What Makes a Better Nanobody Against an IrrE N-terminal-like Domain

The target is an IrrE N-terminal-like domain-containing protein from Micrococcales: MVDYAEGEGLLIASRSIGRHHGRYLHNKNLIILSNRITGPQAISVLAHELGHWHYGDADLEGIHTRDVEERAWRWAARLLVGPDQYAAAEHAVGPHLGAIARELGVTRQLIEAWSPHAVPHTTWRAA

The starting nanobody, numbered sequentially along its chain, is: EVQLLESGGGLVQPGGSLRLSCAASGRTSNIILMAWFRQAPGKERELVSEIFISGNIFYADSVKGRFTISRDNSKNTLYLQMNSLKPEDTAVYYCNALQLSSGIVSGYWGQGTLVTVSS

The two are predicted to dock like this:
């Protein structure tokens, strides 16, 4: 059974974890973020590890396949960056992904995951 | 603490439509996504669709083009419009919400509403 108990929580902690930026510990229902990363790195890594939690990715010694990692990054991008938000950033700073990432306060890696599934905000009609 | 209450399930013929609702109440601030899952008899619970705080929407491949998720923030209600229903859509449908507060992510589930698609 995959039912969650009411009030069940995932804990988020900040620790020194060597060269890693974050880890999702499936068996402990815990995300650990490095205490040495910047704000944009912290929010992007947190969203990525939440993606692993969301999908129930089992992590033995921190090893994930490329497909599992890509899925978690796409999920993080969907959580953090909406189409209107992306479009406004691109308008303000141009199309370069590093500049867009800085404008939005996230990492380039997260923005790279966003681009292939962008939903045009103008699919309705011109205002 | 967030309470979720689903409604709108029922018996419908193949090709028919249903609209599911999920009313959220309680301390609903800081909800970062809401989603629909479903569980057919003898199968594991599976993700159907999600709507994120960012405005992005995800659909499982099996429902794309047939189901539409939406949220009415003024009523704190999540919807799932299900069109062109098939027997394989028969399941208990569950509303889900994730809330981030004070360094804790909490998940909440409704009780489920049964959808049966049969001749």
């Amino acid at each position: 059974m995959v039912d969650y108990a009411e009030g069940e929580g995932l804990l988020i902690a900040s620790r020194s974890i060597g060269r890693h930026h974050g880890r999702y510990l499936h068996n402990k229902n815990l995300i650990i973020l490095s205490n040495r990363i910047t704000g944009p790195q912290a929010i992007s890594v947190l969203a990525h590890e939440l993606g692993h939690w969301h999908y129930g990715d089992a992590d033995l010694e921190g090893i994930h396949t490329r497909d599992v990692e890509e899925r978690a990054w796409r999920w993080a991008a969907r959580l953090l960056v909406g189409p209107d938000q992306y479009a406004a950033a691109e308008h303000a700073v141009g199309p370069h992904l590093g500049a867009i990432a800085r404008e939005l306060g996230v990492t380039r890696q997260l923005i790279e995951a966003w681009s292939p599934h962008a939903v045009p905000h103008t699919t309705w009609r011109a205002a | 603490e967030v309470q979720l209450l689903e409604s709108g399930g029922g018996l419908v013929q193949p090709g028919g439509s249903l609209r599911l609702s999920c009313a959220a109440s309680g301390r609903t601030s800081n909800i970062i996504l809401m989603a629909w899952f479903r569980q057919a008899p003898g199968k594991e619970r599976e993700l159907v669709s999600e709507i994120f705080i960012s405005g992005n929407i995800f659909y499982a491949d099996s429902v794309k083009g047939r189901f539409t998720i939406s949220r009415d923030n003024s009523k704190n209600t999540l919807y799932l419009q299900m069109n062109s229903l098939k027997p394989e859509d028969t399941a208990v449908y569950y509303c889900n919400a994730l809330q981030l507060s004070s360094g804790i992510v909490s998940g909440y589930w409704g009780q489920g509403t049964l959808v049966t698609v049969s001749s």

All structures and outcomes here are computed, and none has been verified by measurement.

Does predicted binding get better or worse with V105R, G107T and Y108N, all in CDR3? Worse, most likely. The binder's Val105 lies against the target's Leu10, Leu50 and Trp53, whereas arginine only grazes Trp53, probably because a charge suits this greasy patch poorly. The backbone hydrogen bonds from binder positions 103, 105 and 107 to the target's Ile12, Leu10 and Glu8 also disappear. Position 108 makes no lasting contact either way. The starting sequence remains the working design.

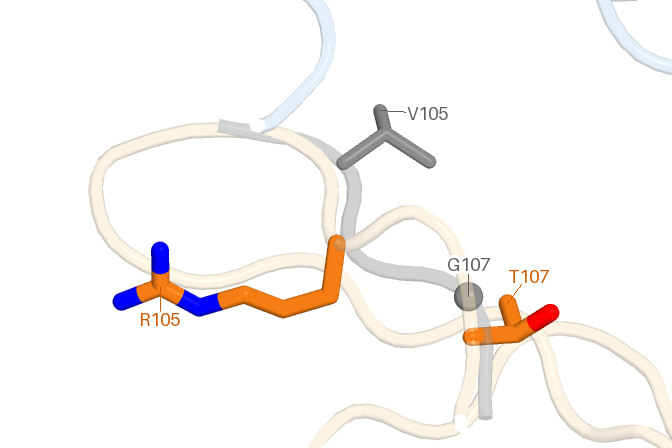
V105R and G107T, with the old binder laid onto the new pose and no target residue near enough to draw; close-ups show old side chains gray, new ones orange and target residues blue. Each close-up shows one of several predicted models, with close polar atoms joined by dashes; the text goes by what most predictions agree on, which may be fewer bonds.

Is the variant with S106L and G107N a predicted improvement over the working design? No, it is on par, and is not kept. Asn107 gives up glycine's backbone bond to the target's Glu8 but rests against the target's Trp53, and the binder's Leu98 reaches the target's Trp75. Gains and losses may cancel. Position 106 only skims the target as either residue.

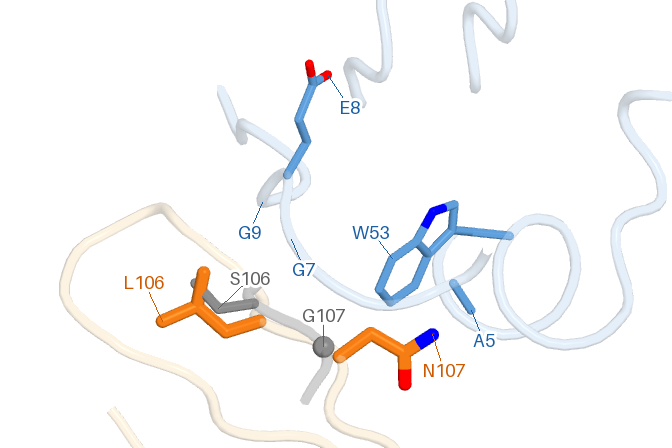
G107N and S106L beside the target's Gly7, Glu8, Gly9 and Trp53.

Is predicted binding preserved, improved or reduced following S54G and L98S? Greatly reduced. In CDR2, Ser54 hydrogen-bonds to the backbone of the target's Arg78 and touches Val81, and glycine does neither. In CDR3, serine is too small to replace leucine against the target's Trp53. The binder's Gly103 loses its backbone bond too. Weakening both loops at once may explain the size of the drop.

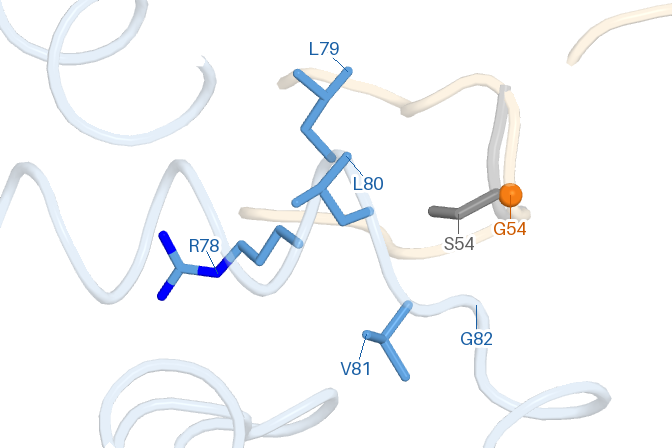
S54G beside target residues Arg78 to Gly82.

With L33F and S54L, is binding expected to get worse or better? Worse, the prediction says. In CDR1, Phe33 adds the target's His54 to leucine's contact with Trp75. Leu54 settles against the target's Leu80 and Val81, but has no hydroxyl for the bond to Arg78, and the binder's Gly103 again loses its backbone bond. The added nonpolar contact apparently fails to repay these losses.

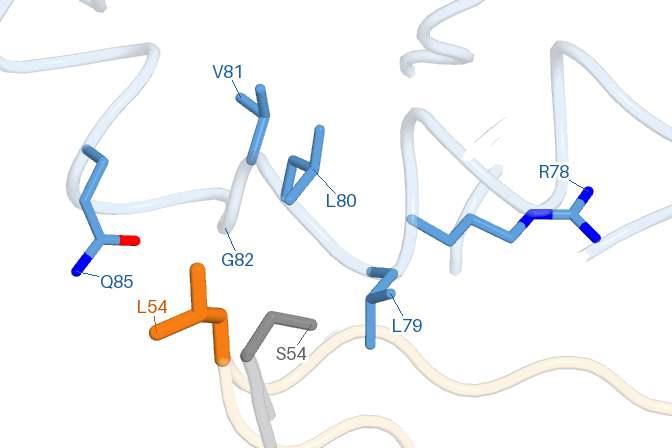
S54L beside target residues Arg78 to Gly82 and Gln85.

Is the L98I and G103S variant expected to improve on the working design? Yes, and it becomes the new working design. Ile98 keeps the contact with the target's Trp53 and adds Tyr4, while Ser103 retains the backbone bond to the target's Ile12. The binder repositions, bringing its Val105 against Ile12 too. A closer CDR3 fit is a plausible reason, though neither substitution can be credited alone.

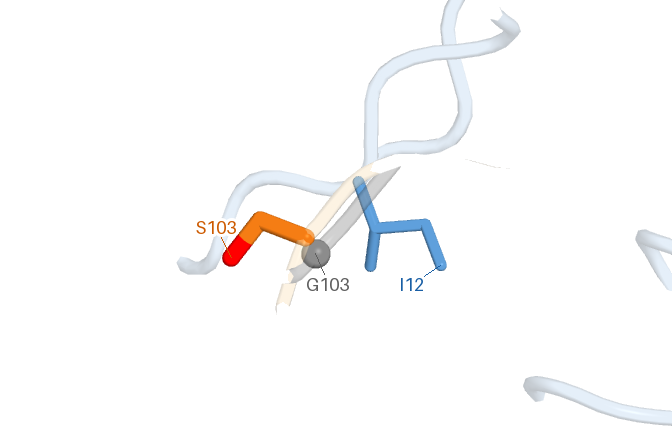
G103S beside the target's Ile12.

Do E50K and S103D preserve, improve or reduce predicted binding? They reduce it sharply, and the model cannot place the binder reliably. Beforehand, Glu50 in CDR2 hydrogen-bonds to the target's His54, and Ser103 pairs with the backbone of the target's Ile12. Reversing the charge near the target's His54 and Arg78 could be costly, as could an acid beside Ile12, but there are no trustworthy new contacts to check.

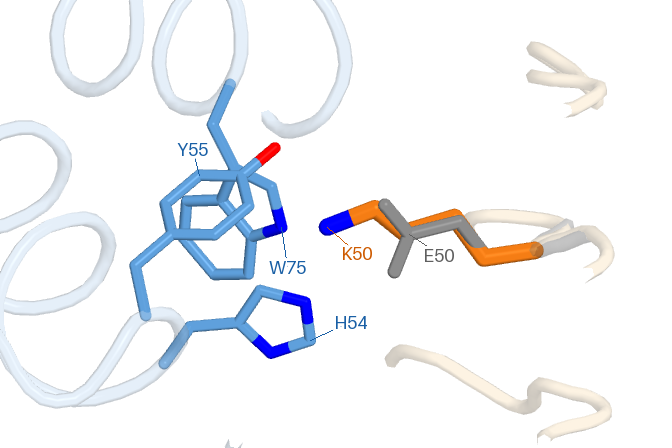
E50K, laid onto the earlier design's pose, with the target's His54, Tyr55 and Trp75.

Does modelled binding get better or worse with N56D, L100W and V105F? Worse, most likely. In CDR2, Asn56 hydrogen-bonds to the backbones of the target's Arg78 and Val81. Aspartate cannot donate to backbone carbonyls, which probably explains why those bonds vanish. Phe105 reaches further, to the target's Leu46, but the binder moves and its Ser103 loses the backbone bond to Ile12. Position 100 stays marginal even as tryptophan.

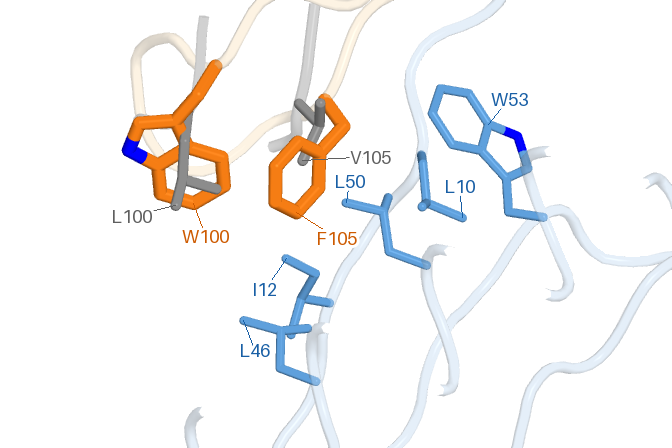
V105F and L100W with the target's Leu10, Ile12, Leu46, Leu50 and Trp53.

Is the variant carrying E50R, S54A and F58I a predicted improvement? No, it is a large step backward, with no dependable placement on the target. These CDR2 substitutions remove the acid that bonds to the target's His54, the hydroxyl that bonds to its Arg78 backbone, and the ring that lies against Arg78. Any or all could be responsible.

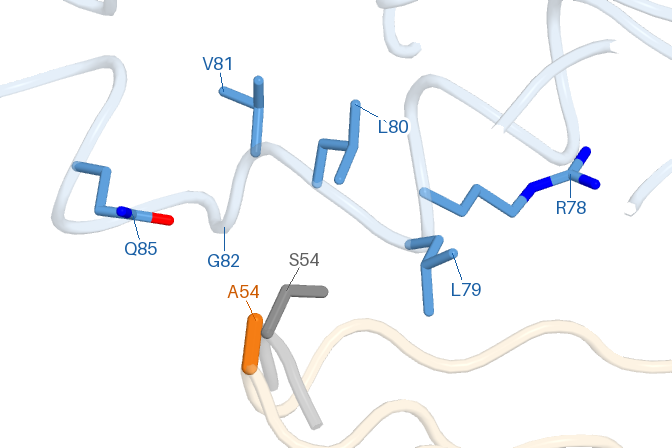
S54A, laid onto the earlier design's pose, with target residues Arg78 to Gly82 and Gln85.

Is predicted binding preserved, improved or reduced following N56S and G107R? Improved, and both are carried forward. Ser56 keeps asparagine's bonds to the backbones of the target's Arg78 and Val81 with a smaller side chain. Gly107, which by now only brushes the target, gives way to an arginine lying against the target's Trp53. Arginine's long stem and flat, charged tip suit an aromatic ring, making this the likelier source of the gain, though it is not tested alone.

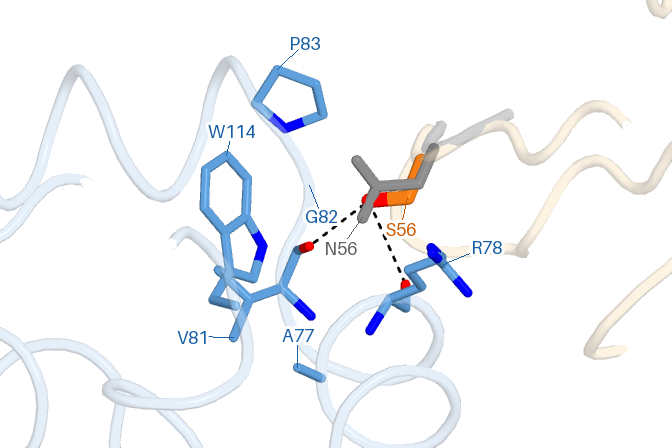
N56S with the target's Arg78, Val81, Gly82, Pro83 and Trp114.

Is the E50Y and S103I variant predicted to bind better or worse than the working design? Much worse, according to the model. Tyr50 still hydrogen-bonds to the target's His54 and adds contact with Trp75, and Ile103 keeps the backbone bond to the target's Ile12. The visible loss is the binder's Phe58 leaving the target's Arg78. The contacts hardly explain so large a fall, though the missing negative charge at position 50 may matter.

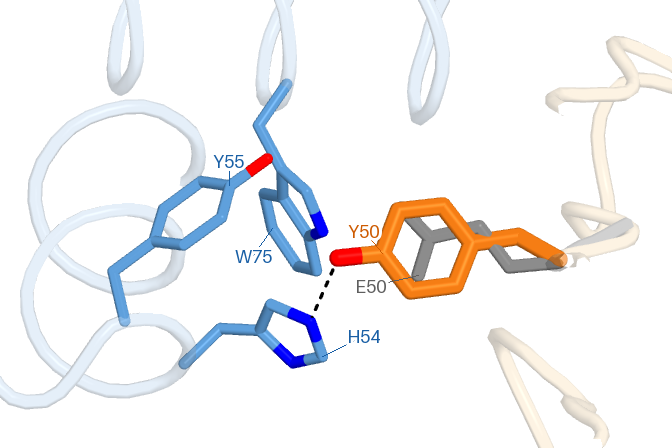
E50Y with the target's His54, Tyr55 and Trp75.

Is the L33W, E50T and I104W variant expected to beat the working design? No, it falls far behind, and its position on the target is uncertain. Tryptophans replace Leu33, which meets the target's Trp75, and Ile104, which meets the target's Leu11, and may be too bulky. Yet the binder's Glu50 is gone again, so size cannot be singled out.

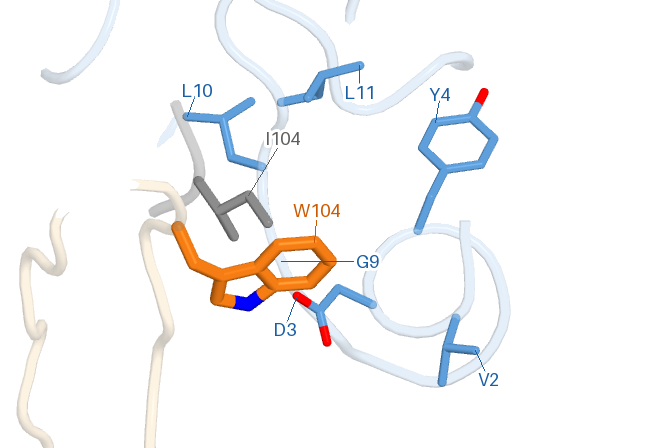
I104W, laid onto the earlier design's pose, with the target's Tyr4, Gly9, Leu10 and Leu11.

Do S56I and V105I preserve, improve or reduce predicted binding? They reduce it. Ile105 makes the same contacts as valine. Ile56 touches the target's Arg78, Gly82 and Pro83 but cannot form serine's hydrogen bonds, which makes it the likelier cause, even though the binder's Arg107 gains a bond to the backbone of the target's Trp53.

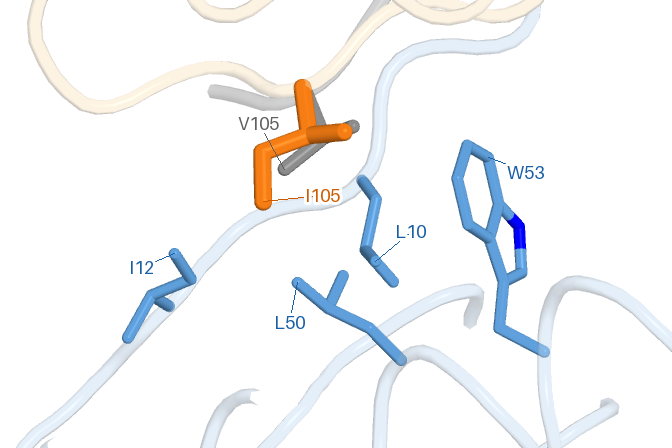
V105I among the target's Leu10, Ile12, Leu50 and Trp53.

Does predicted binding get better or worse with N30G, L33Y and S106R? Better, and all three join the working design. Tyr33 spans the target's His54 and Trp75, where leucine meets only Trp75. The binder's Glu50 trades its bond to His54 for a salt bridge with the target's Arg78, while the binder's Ile98 and Ser103 gain contact with Trp75 and Ile12, respectively. Position 30 stays off the target and Arg106 only skims it. Tyr33 looks the likeliest contributor, but phenylalanine makes similar contacts in a losing variant, so the credit is uncertain.

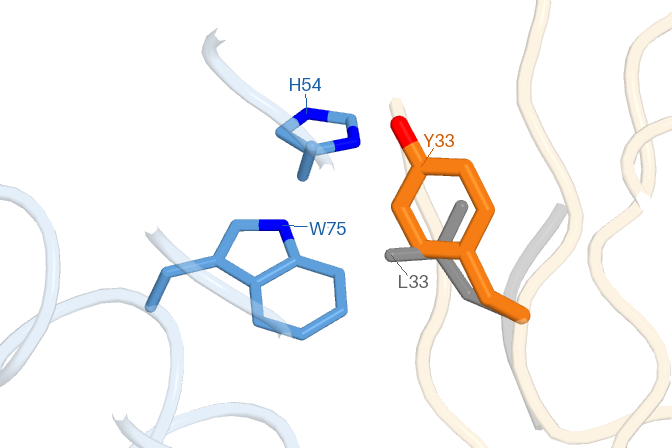
L33Y with the target's His54 and Trp75.

Is the S56Q and I98L variant a predicted improvement? No, it is a step backward. Leu98 touches the target's Trp53 and Trp75 just as isoleucine does. Gln56, however, loses the bonds to the backbones of the target's Arg78 and Val81. Glutamine can donate hydrogen bonds, so it is probably just too long. The binder's Ser54 and Arg107 also lose bonds, to the target's Leu79 and His54 respectively.

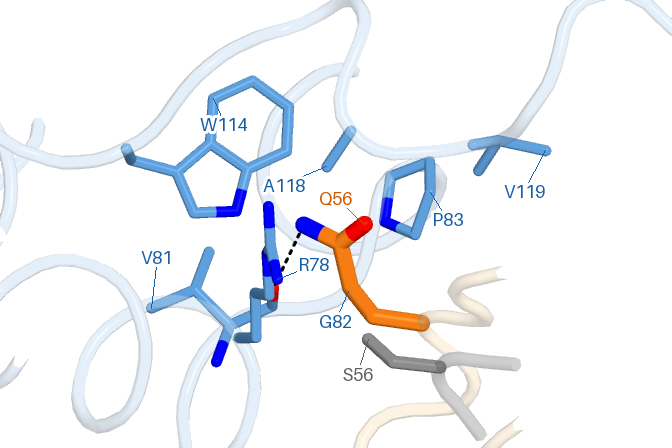
S56Q with the target's Arg78, Val81, Pro83 and Trp114.

Is predicted binding preserved, improved or reduced following S101L and S102N? Preserved, and the working design stays as it is. Neither CDR3 position holds a contact with the target before or after. The binder moves and its Ser103 loses some contact with the target's Ile12, at no evident cost.

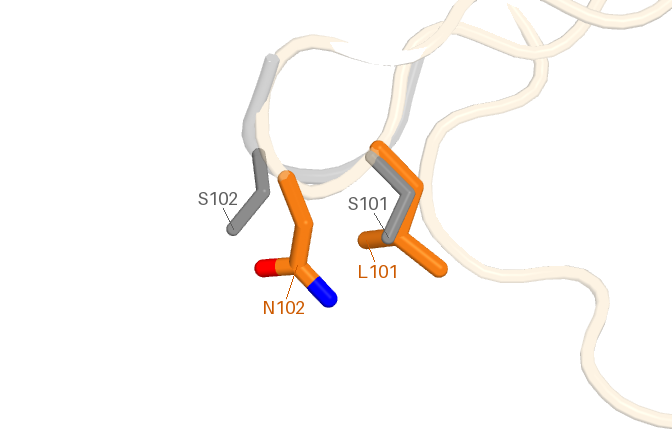
S102N and S101L, with no target residue near enough to draw.

With V105Y and R107H, does computed binding get worse or better? Worse, most likely. Tyr105 keeps valine's contacts, and His107 still meets the target's Trp53 and bonds to its His54. The losses lie elsewhere: the binder's Ser103 lets go of the target's Ile12 backbone, and its Ser54 parts from the target's Leu79 and Leu80. The Ser103 bond also breaks in the Phe105 variant, suggesting that a ring here displaces the loop.

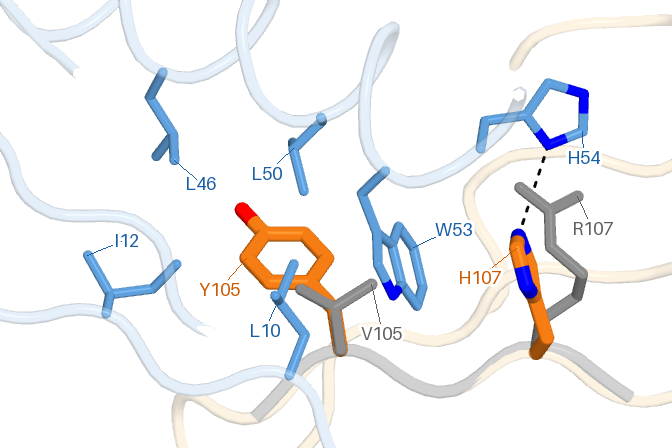
V105Y and R107H, with the old binder laid onto the new pose, among the target's Leu10, Ile12, Leu50, Trp53 and His54.

Is the F52I and I53F variant expected to improve on the working design? No, it is far worse. In CDR2, Phe52 spans the target's Trp75, Arg78 and Leu79, and isoleucine no longer reaches Trp75. Phe53 loses the light touch that isoleucine has on Leu79. The binder's Ser54 and Ser56 also come away from the target's Val81, so the ring at 52 probably helps seat the whole loop.

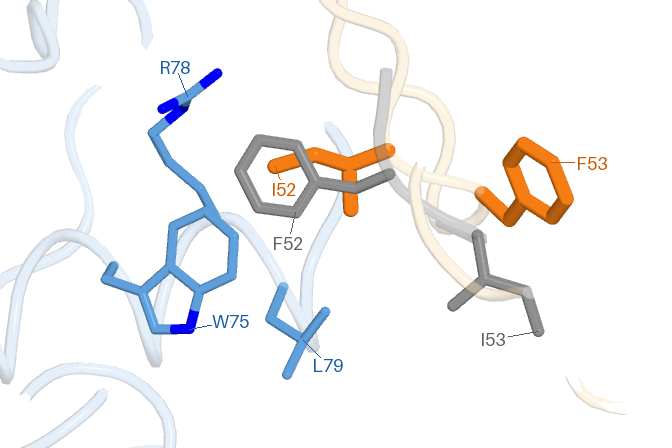
F52I and I53F with the target's Trp75, Arg78 and Leu79.

Do S56N and F58Q preserve, improve or reduce predicted binding? They preserve it, and are not adopted. Asn56 makes the same backbone bonds as serine, and Gln58 stays against the target's Arg78 while adding a hydrogen bond to it. That gain may offset the loss of the binder's Glu50 salt bridge and of its Ser54 bond to the target's Leu79.

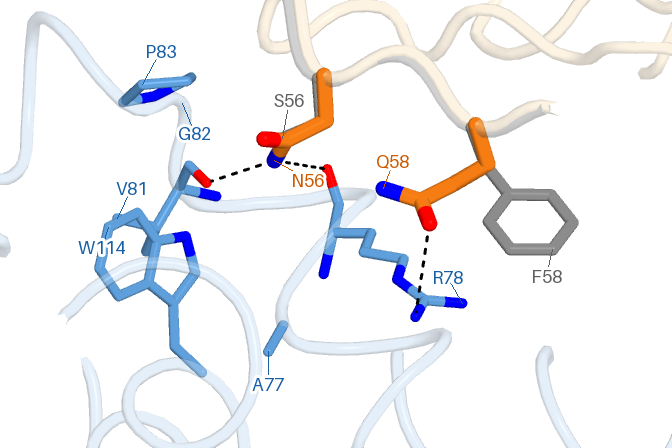
S56N and F58Q with the target's Arg78, Val81, Pro83 and Trp114.

The best design carries N30G, L33Y, N56S, L98I, G103S, S106R and G107R, and is predicted to bind far better than the start, with a confidently modelled interface: EVQLLESGGGLVQPGGSLRLSCAASGRTSGIIYMAWFRQAPGKERELVSEIFISGSIFYADSVKGRFTISRDNSKNTLYLQMNSLKPEDTAVYYCNAIQLSSSIVRRYWGQGTLVTVSS

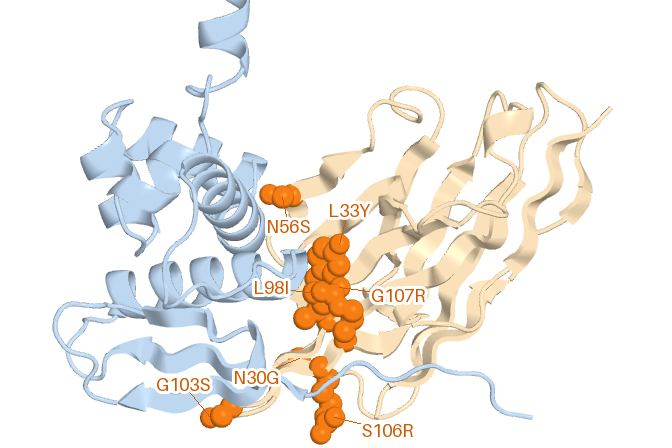
The final complex, with the target pale blue, the binder pale orange and side chains that differ from the start as orange spheres.

The predictions favor a binder that holds two regions of this target. At the first, CDR3 pairs its backbone at positions 103 and 105 with the target's strand at Ile12 and Leu10. Compact nonpolar side chains suit this region: Val105 among the target's Leu10, Ile12, Leu50 and Trp53, Ile104 on its Leu11, and Ile98 against its Trp53 and Trp75. The binder's Arg107 adds contact with Trp53 and a bond to His54.

At the second, around the target's Trp75 to Val81, the predictions favor aromatic rings at binder positions 33 and 52, nonpolar Ile32 against the target's Leu79, and acidic Glu50 near its Arg78. Short hydrogen-bond donors suit the backbone there, with serine at 54 and serine or asparagine at 56. Position 58 appears to accept phenylalanine or glutamine, and 101 and 102 tolerate change.

Since the substitutions come in groups, the warnings are inferences. The predictions most strongly disfavor replacing the binder's Glu50 or Phe52, and also argue against losing the hydroxyl at 54, shrinking 98 to serine, placing a long, acidic or nonpolar side chain at 56, and putting a charge or a ring at 105.